# Single changes in a minibinder against a Rhizobium lysozyme

The target is a lysozyme from an unclassified Rhizobium.

Target sequence: MKPLISMNSQTELSLESGSVLLENDTLEARRAIKRFVKVDLSDHQFGALAAFVFNVGETNFKSSTMLRKINDEDFAGAAKQFGRWVKADGVVLPGLVKRRACEATHFKGELEYGASGKFSRSLCNDAGIAGGDTELIDLEVGETN

Starting binder: MSLAEELARVRAELLEAVMELDRLSGDAREQMAASYIFANFARKDSKPSDDPEIERARLERMKAYLALFRARIAELRRQ

In silico complex, binder last:
């Protein structure tokens, strides 16, 4: 029940409470990255992908344009894919838009950390929509290509 | 009502709460946290376990998040 107590402070999420919630749940995301990504990743790329895959799930990741671009070593194109994954139950969630922007910024190695190691999420680069691909993706439905 | 049906109904209520927090809060970190939590229950891979105890625990977690989001919404409305 610790997560429930931590949830009462969710309006001011800390790295500590967020990392407790993520420790057990990111293992499967990290396994999926190791299974499906066939190229070397930097620490920034791996960390950003782990957060992304945890959130959208392995099934969505393995059939994604993002994974295809990563495996083609098109990291700039892959970075533009994050901003598509912003819908749930047919609606765009503004919080996912912001999270995808931060995940894309992290993937590009452009995320800034304070001296304490605490990460501010108040400033992230806008996640661009992929070049000629503007369709937004619903996490429940997945990418249809 | 089956557990699967109750989970789906509570998930829909949780989405409504997330959307309301997004409108009321204005705090990007709060919005990101709420949507992140919801996505963990809503994504394609979020499938039921065959173990009813695991599924009941999942339902109780969703209800707990829903109650917390509703309490936060009430706080914001008093501002």

Every structure and effect described here comes from computational prediction, and none has been confirmed by experiment.

## 1. L68E

Binder L68, in helix 3, rests against target M7. With glutamate there, the modelled interface deteriorates sharply, and the binder can no longer be placed reliably. A carboxylate probably pays a high price for shedding water beside a nonpolar methionine. The starting binder remains the parent sequence, on which the next change is made.

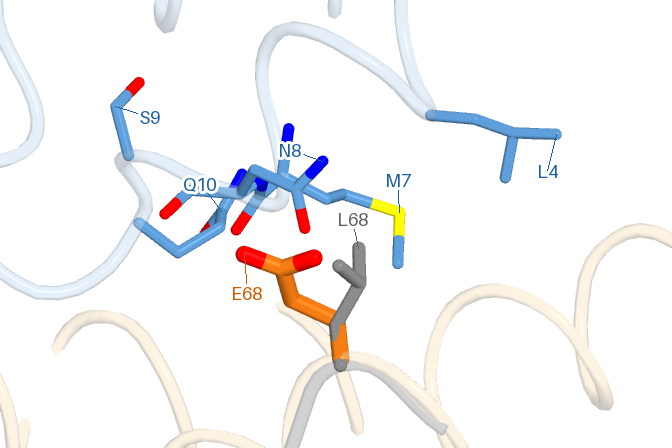
L68E overlaid on the parent pose near target L4, M7 and Q10, with the old side chain gray, the new one orange and target residues blue. Dashes in these pictures mark polar contacts in a single prediction; some don't hold up in repeat predictions, and the text doesn't count them.

## 2. A39L

Binder A39, in helix 2, just grazes target N55 and L139. Leucine is predicted to be strongly deleterious, and no trustworthy complex emerges. Light contact need not mean spare room: the alanine may sit where the helix runs too close to the target for a larger side chain.

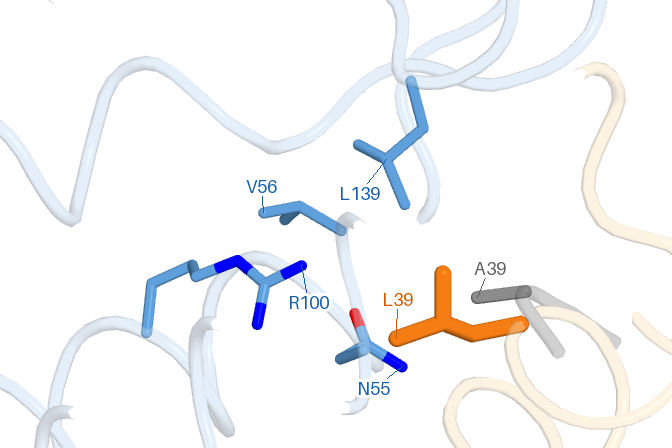
A39L overlaid on the parent pose, with target N55, V56, R100 and L139.

## 3. F38V

The ring of binder F38, in helix 2, lies against target A88 and L93. The change to valine is predicted to be neutral, and the parent sequence keeps F38.

Valine makes no consistent contact, and binder L68 leaves target M7. However, binder E30 and I37 now meet target L15 and G18 respectively, and binder S35 hydrogen-bonds to the backbone of target G95. These gains may offset the missing ring.

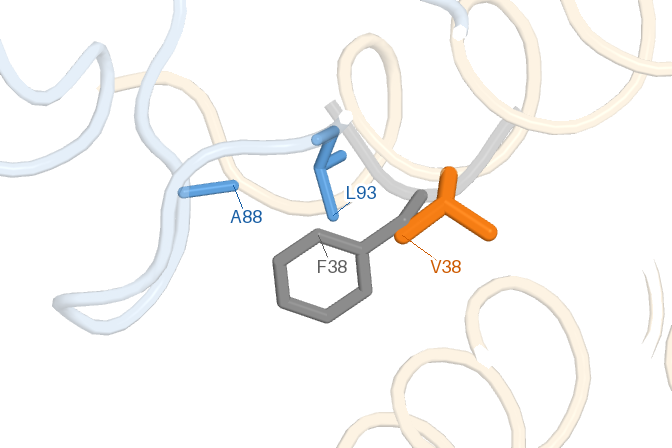
F38V beside target A88 and L93.

## 4. Y36F

Binder Y36, in helix 2, nestles among target F54, N55 and R99, and phenylalanine removes only its hydroxyl. The modelled interface deteriorates.

The ring keeps those neighbours and adds target L22 and E23, while binder L68 reaches target L13, so lost packing does not explain the result. The hydroxyl may suit the polar surroundings of target N55 and R99.

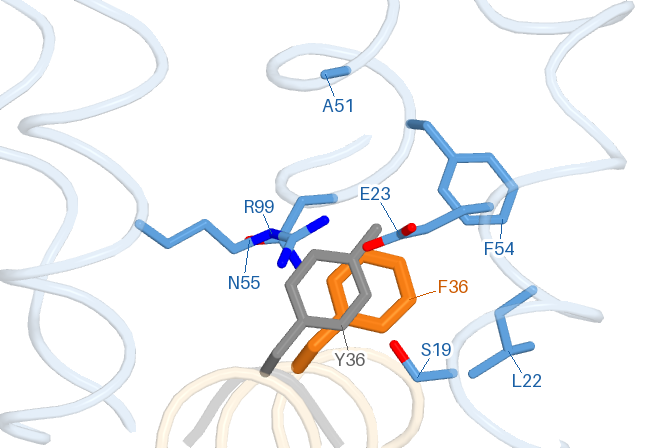
Y36F among target L22, E23, F54, N55 and R99.

## 5. S35Y

Binder S35 is where helix 2 meets target L93, G95 and L96. Tyrosine here is predicted to be highly deleterious, leaving the binding mode uncertain. A glycine on the target allows a very close approach, and an aromatic ring probably cannot fit in that gap.

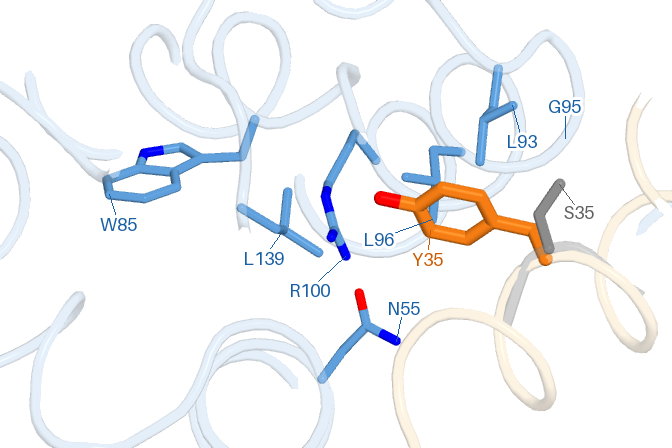
S35Y overlaid on the parent pose, with target W85, L93, G95 and L96.

## 6. A28D

Binder A28, early in helix 2, touches target K98. With aspartate, the modelled interface improves, and this variant becomes the parent sequence.

D28 keeps the packing and adds a salt bridge to that lysine, the likely source of the gain. Binder E30 and A64 also pick up target L15 and I5 respectively. Binder L68 loses target M7, which suggests that L68E suffers more from its charge than from losing that contact.

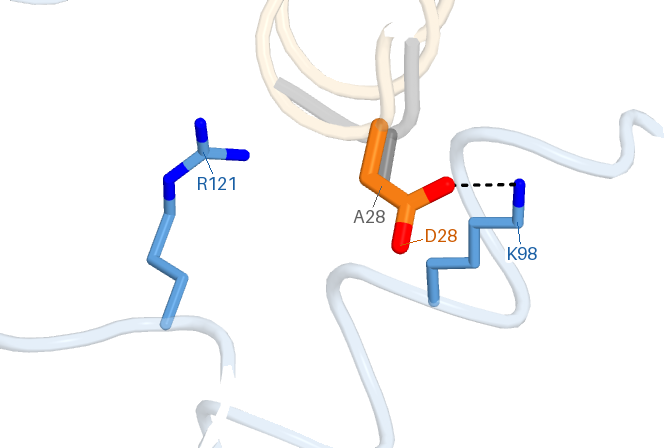
A28D with target K98 and R121.

## 7. A33F

Binder A33, in helix 2, sits against target L15. The prediction for phenylalanine is deleterious.

The ring contacts target I5 instead. Binder R43 gains a hydrogen bond to the backbone of target N55, but binder Y36, I37 and A39 lose their respective contacts with target E23, S19 and L96. The extra bulk seems to disturb how the helix is seated.

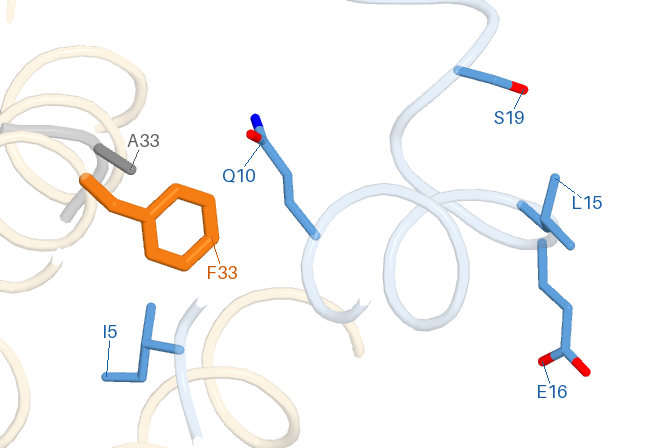
A33F near target I5, L15 and S19.

## 8. A39H

In the current parent sequence, binder A39 leans on target L96. The modelled interface deteriorates severely with histidine, and no dependable docking is found. Leucine and histidine differ in polarity but are both much larger than alanine, so crowding is the simplest explanation for both.

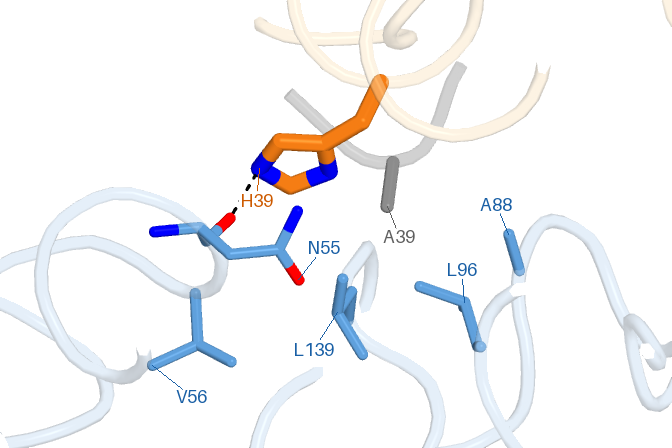
A39H among target N55, V56, A88, L96 and L139.

## 9. A42M

Binder A42, at the end of helix 2, is only just within reach of target A88, L139 and E140. Methionine is predicted to be beneficial and joins A28D in the parent sequence.

M42 packs against target A88, and binder N40 gains a hydrogen bond to the backbone of target F54. The long, flexible side chain plausibly fills space that alanine leaves empty. The gain comes even though binder A64 and Y65, in helix 3, let go of target I5.

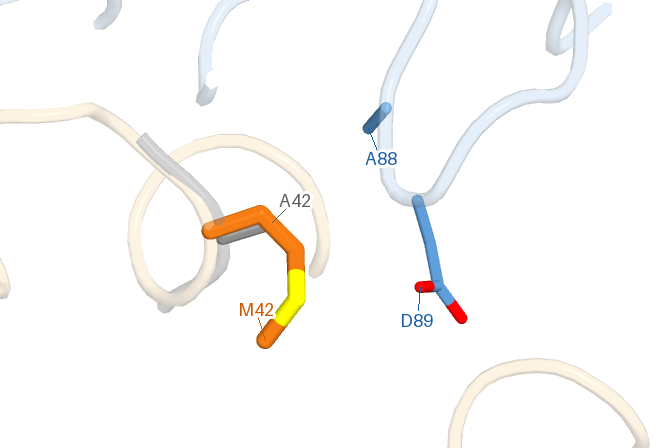
A42M beside target A88 and D89.

## 10. R29S

Binder R29, in helix 2, lies against target R121, with its positive charge close to both that residue and target K118. When serine replaces it, the modelled interface deteriorates.

S29 merely brushes target E16. The packing of the long arginine side chain is apparently worth more than any relief from charge repulsion.

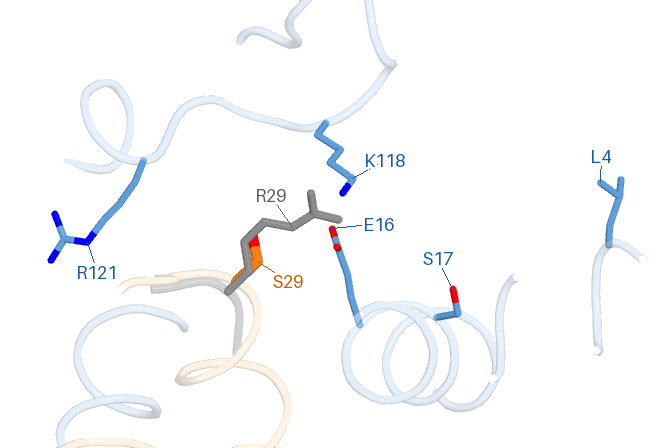
R29S with target E16, K118 and R121.

## 11. R11Y

Binder R11, in helix 1, forms salt bridges with target D89 and E140. Tyrosine is predicted to be very deleterious, and the binder's position becomes unreliable. An uncharged ring cannot replace a cation between two carboxylates, so the change probably removes an electrostatic anchor.

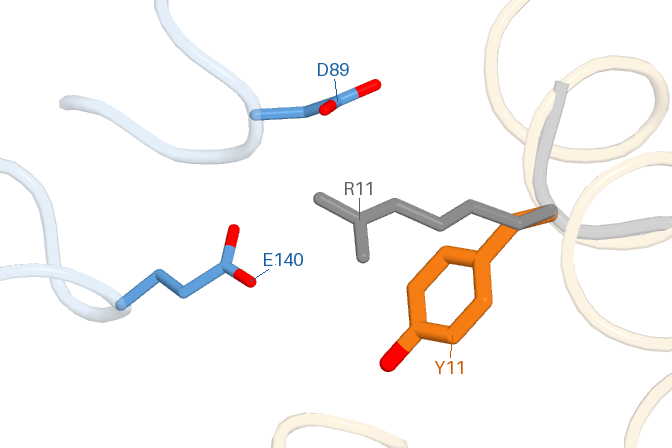
R11Y overlaid on the parent pose, with target D89 and E140.

## 12. A12R

Binder A12, in helix 1, has no lasting contact with the target. Arginine leaves the modelled interface essentially unchanged and is not carried forward.

R12 finds no partner either, although binder D28 now touches target R121. Positive charge on this helix seems to help only where it can reach an acidic group.

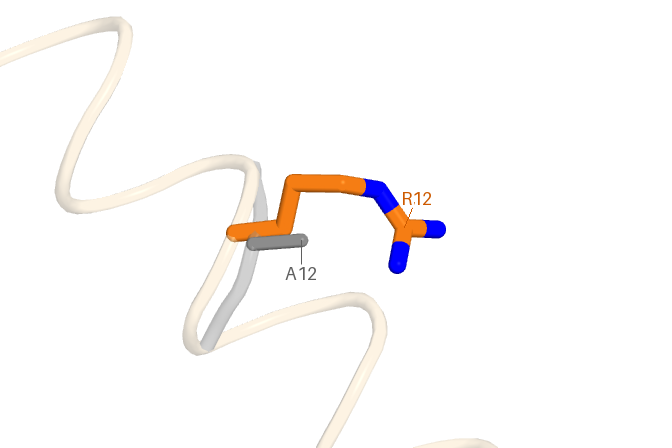
A12R, with no target residue near enough to draw.

## 13. A33S

Binder A33 now makes only glancing contact with target S19. Adding a hydroxyl, by changing it to serine, is predicted to be deleterious.

S33 skims target L15 and S19. Target R121 trades its contact with binder R29 for packing and a salt bridge with binder D28, and binder N40 loses its hydrogen bond to target F54. Since phenylalanine also does worse here, a small, nonpolar, helix-favoring residue may seat this segment best.

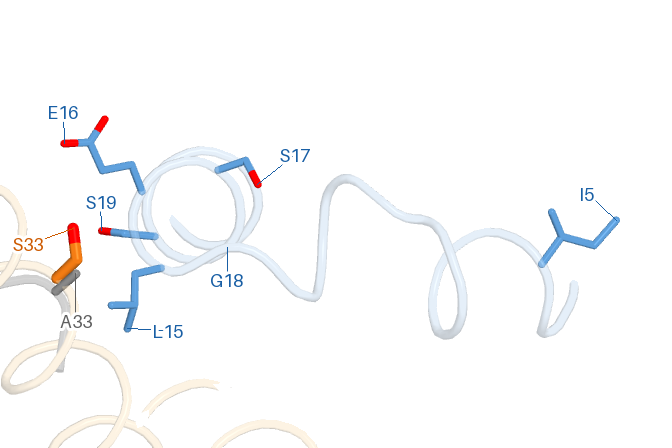
A33S near target L15, G18 and S19.

## 14. L15V

The binder's own L15, in helix 1, packs against target D89 and V91. Shortening it to valine makes the modelled interface deteriorate markedly.

V15 hardly reaches either residue, and binder N40 and R43 both lose their hydrogen bonds to the backbone of target F54. New packing of binder R11 against target D89 and a hydrogen bond from binder S35 to target G95 do not compensate. Leucine's reach probably matters, and valine is also a poorer helix former.

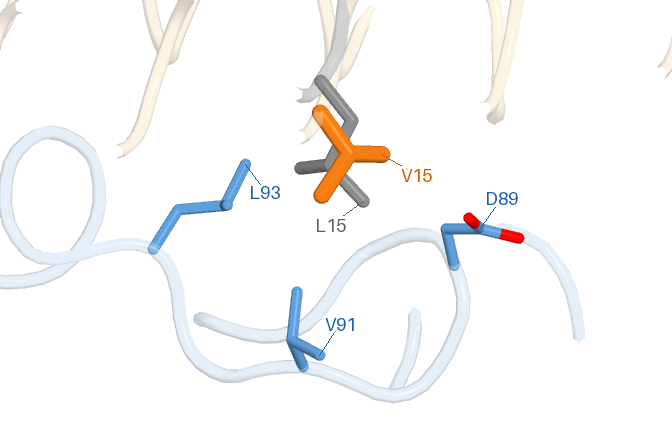
L15V facing target D89, V91 and L93.

## 15. I37S

Binder I37, in helix 2, has marginal contact with target G18. Serine at this position is predicted to be deleterious.

S37 has no stable partner, and the binder shifts on the target. Binder S35 gains a hydrogen bond to target G95, but binder Y36 and N40 lose theirs to the backbone of target A51 and F54, and binder R29 leaves target R121. Isoleucine may therefore act indirectly, by helping to hold the helix in position.

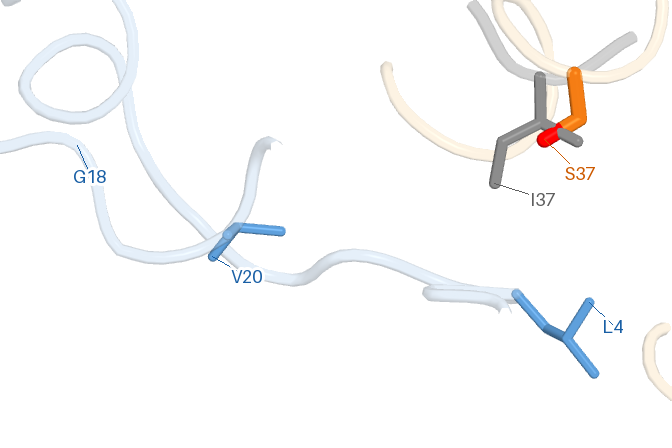
I37S near target L4, G18 and V20.

## 16. S35V

Binder S35 still lies against target L93, G95 and L96. With valine, the modelled interface deteriorates greatly, and no convincing arrangement of the two chains is found.

The neighbouring leucines might seem to invite a hydrophobic residue. Taken with tyrosine, however, valine suggests a site too tight even for a small branched side chain, and the serine hydroxyl may matter too.

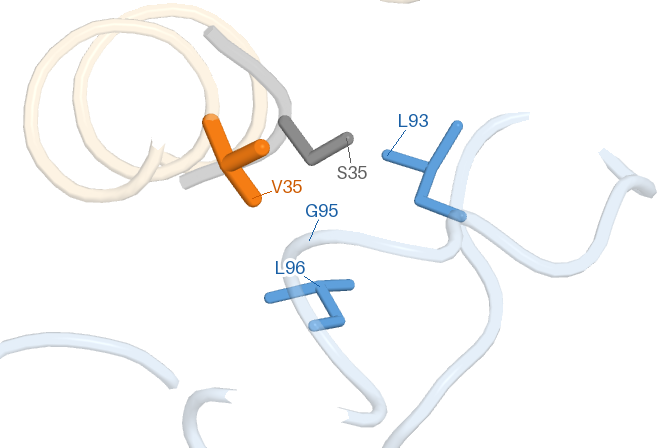
S35V against target L93, G95 and L96.

## 17. E30D

Binder E30, in helix 2, makes no persistent target contact in the parent sequence. Aspartate is predicted to be neutral, so E30 stays.

D30 does touch target L15, but the charge is the same, and this apparently peripheral contact seems to add little.

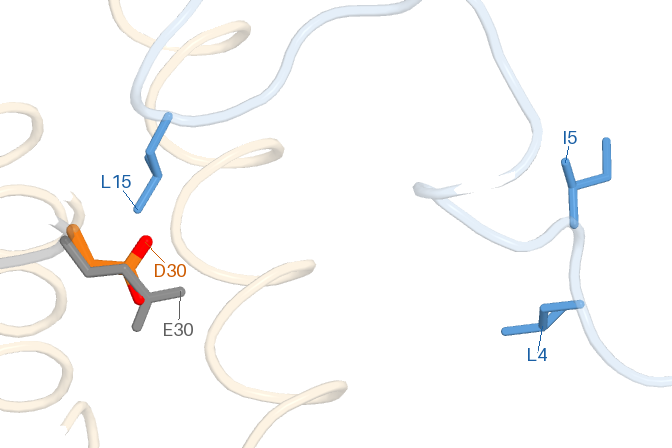
E30D near target L4, I5 and L15.

## What the predictions favor against this target

The best design is A28D/A42M, whose modelled interface is confidently placed and greatly improved over the start.

Final binder: MSLAEELARVRAELLEAVMELDRLSGDDREQMAASYIFANFMRKDSKPSDDPEIERARLERMKAYLALFRARIAELRRQ

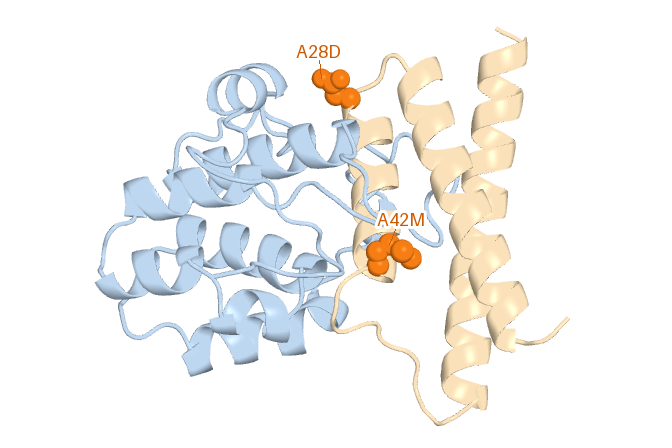
The final complex, with the target pale blue, the binder pale orange and the side chains changed by A28D/A42M as orange spheres.

Helix 2 carries most of the modelled interface, and the predictions favor matching its side chains to the space available. Binder S35, against target G95, and A39, against target L96, should stay small, and position 33 prefers alanine. Position 42 has room for a methionine reaching target A88. Binder Y36, which in the final model hydrogen-bonds to the backbone of target A51, does better with its hydroxyl, and binder I37 is worth keeping despite its slight contact.

Charges are favored where they have a partner: binder R11 with target D89 and E140, and binder D28 with target K98. Reach also appears to count, for binder L15 against target D89 and V91 and for binder R29 against target R121. The binder loop from R43 to D45 hydrogen-bonds to target F54, E58, T59, L139 and V141, though no variant tests it.

Binder positions 12, 30 and 38 tolerate the changes tried. The predictions argue most strongly against adding bulk at 35 or 39, losing the cation at 11, shortening the leucine at 15, or placing glutamate at 68.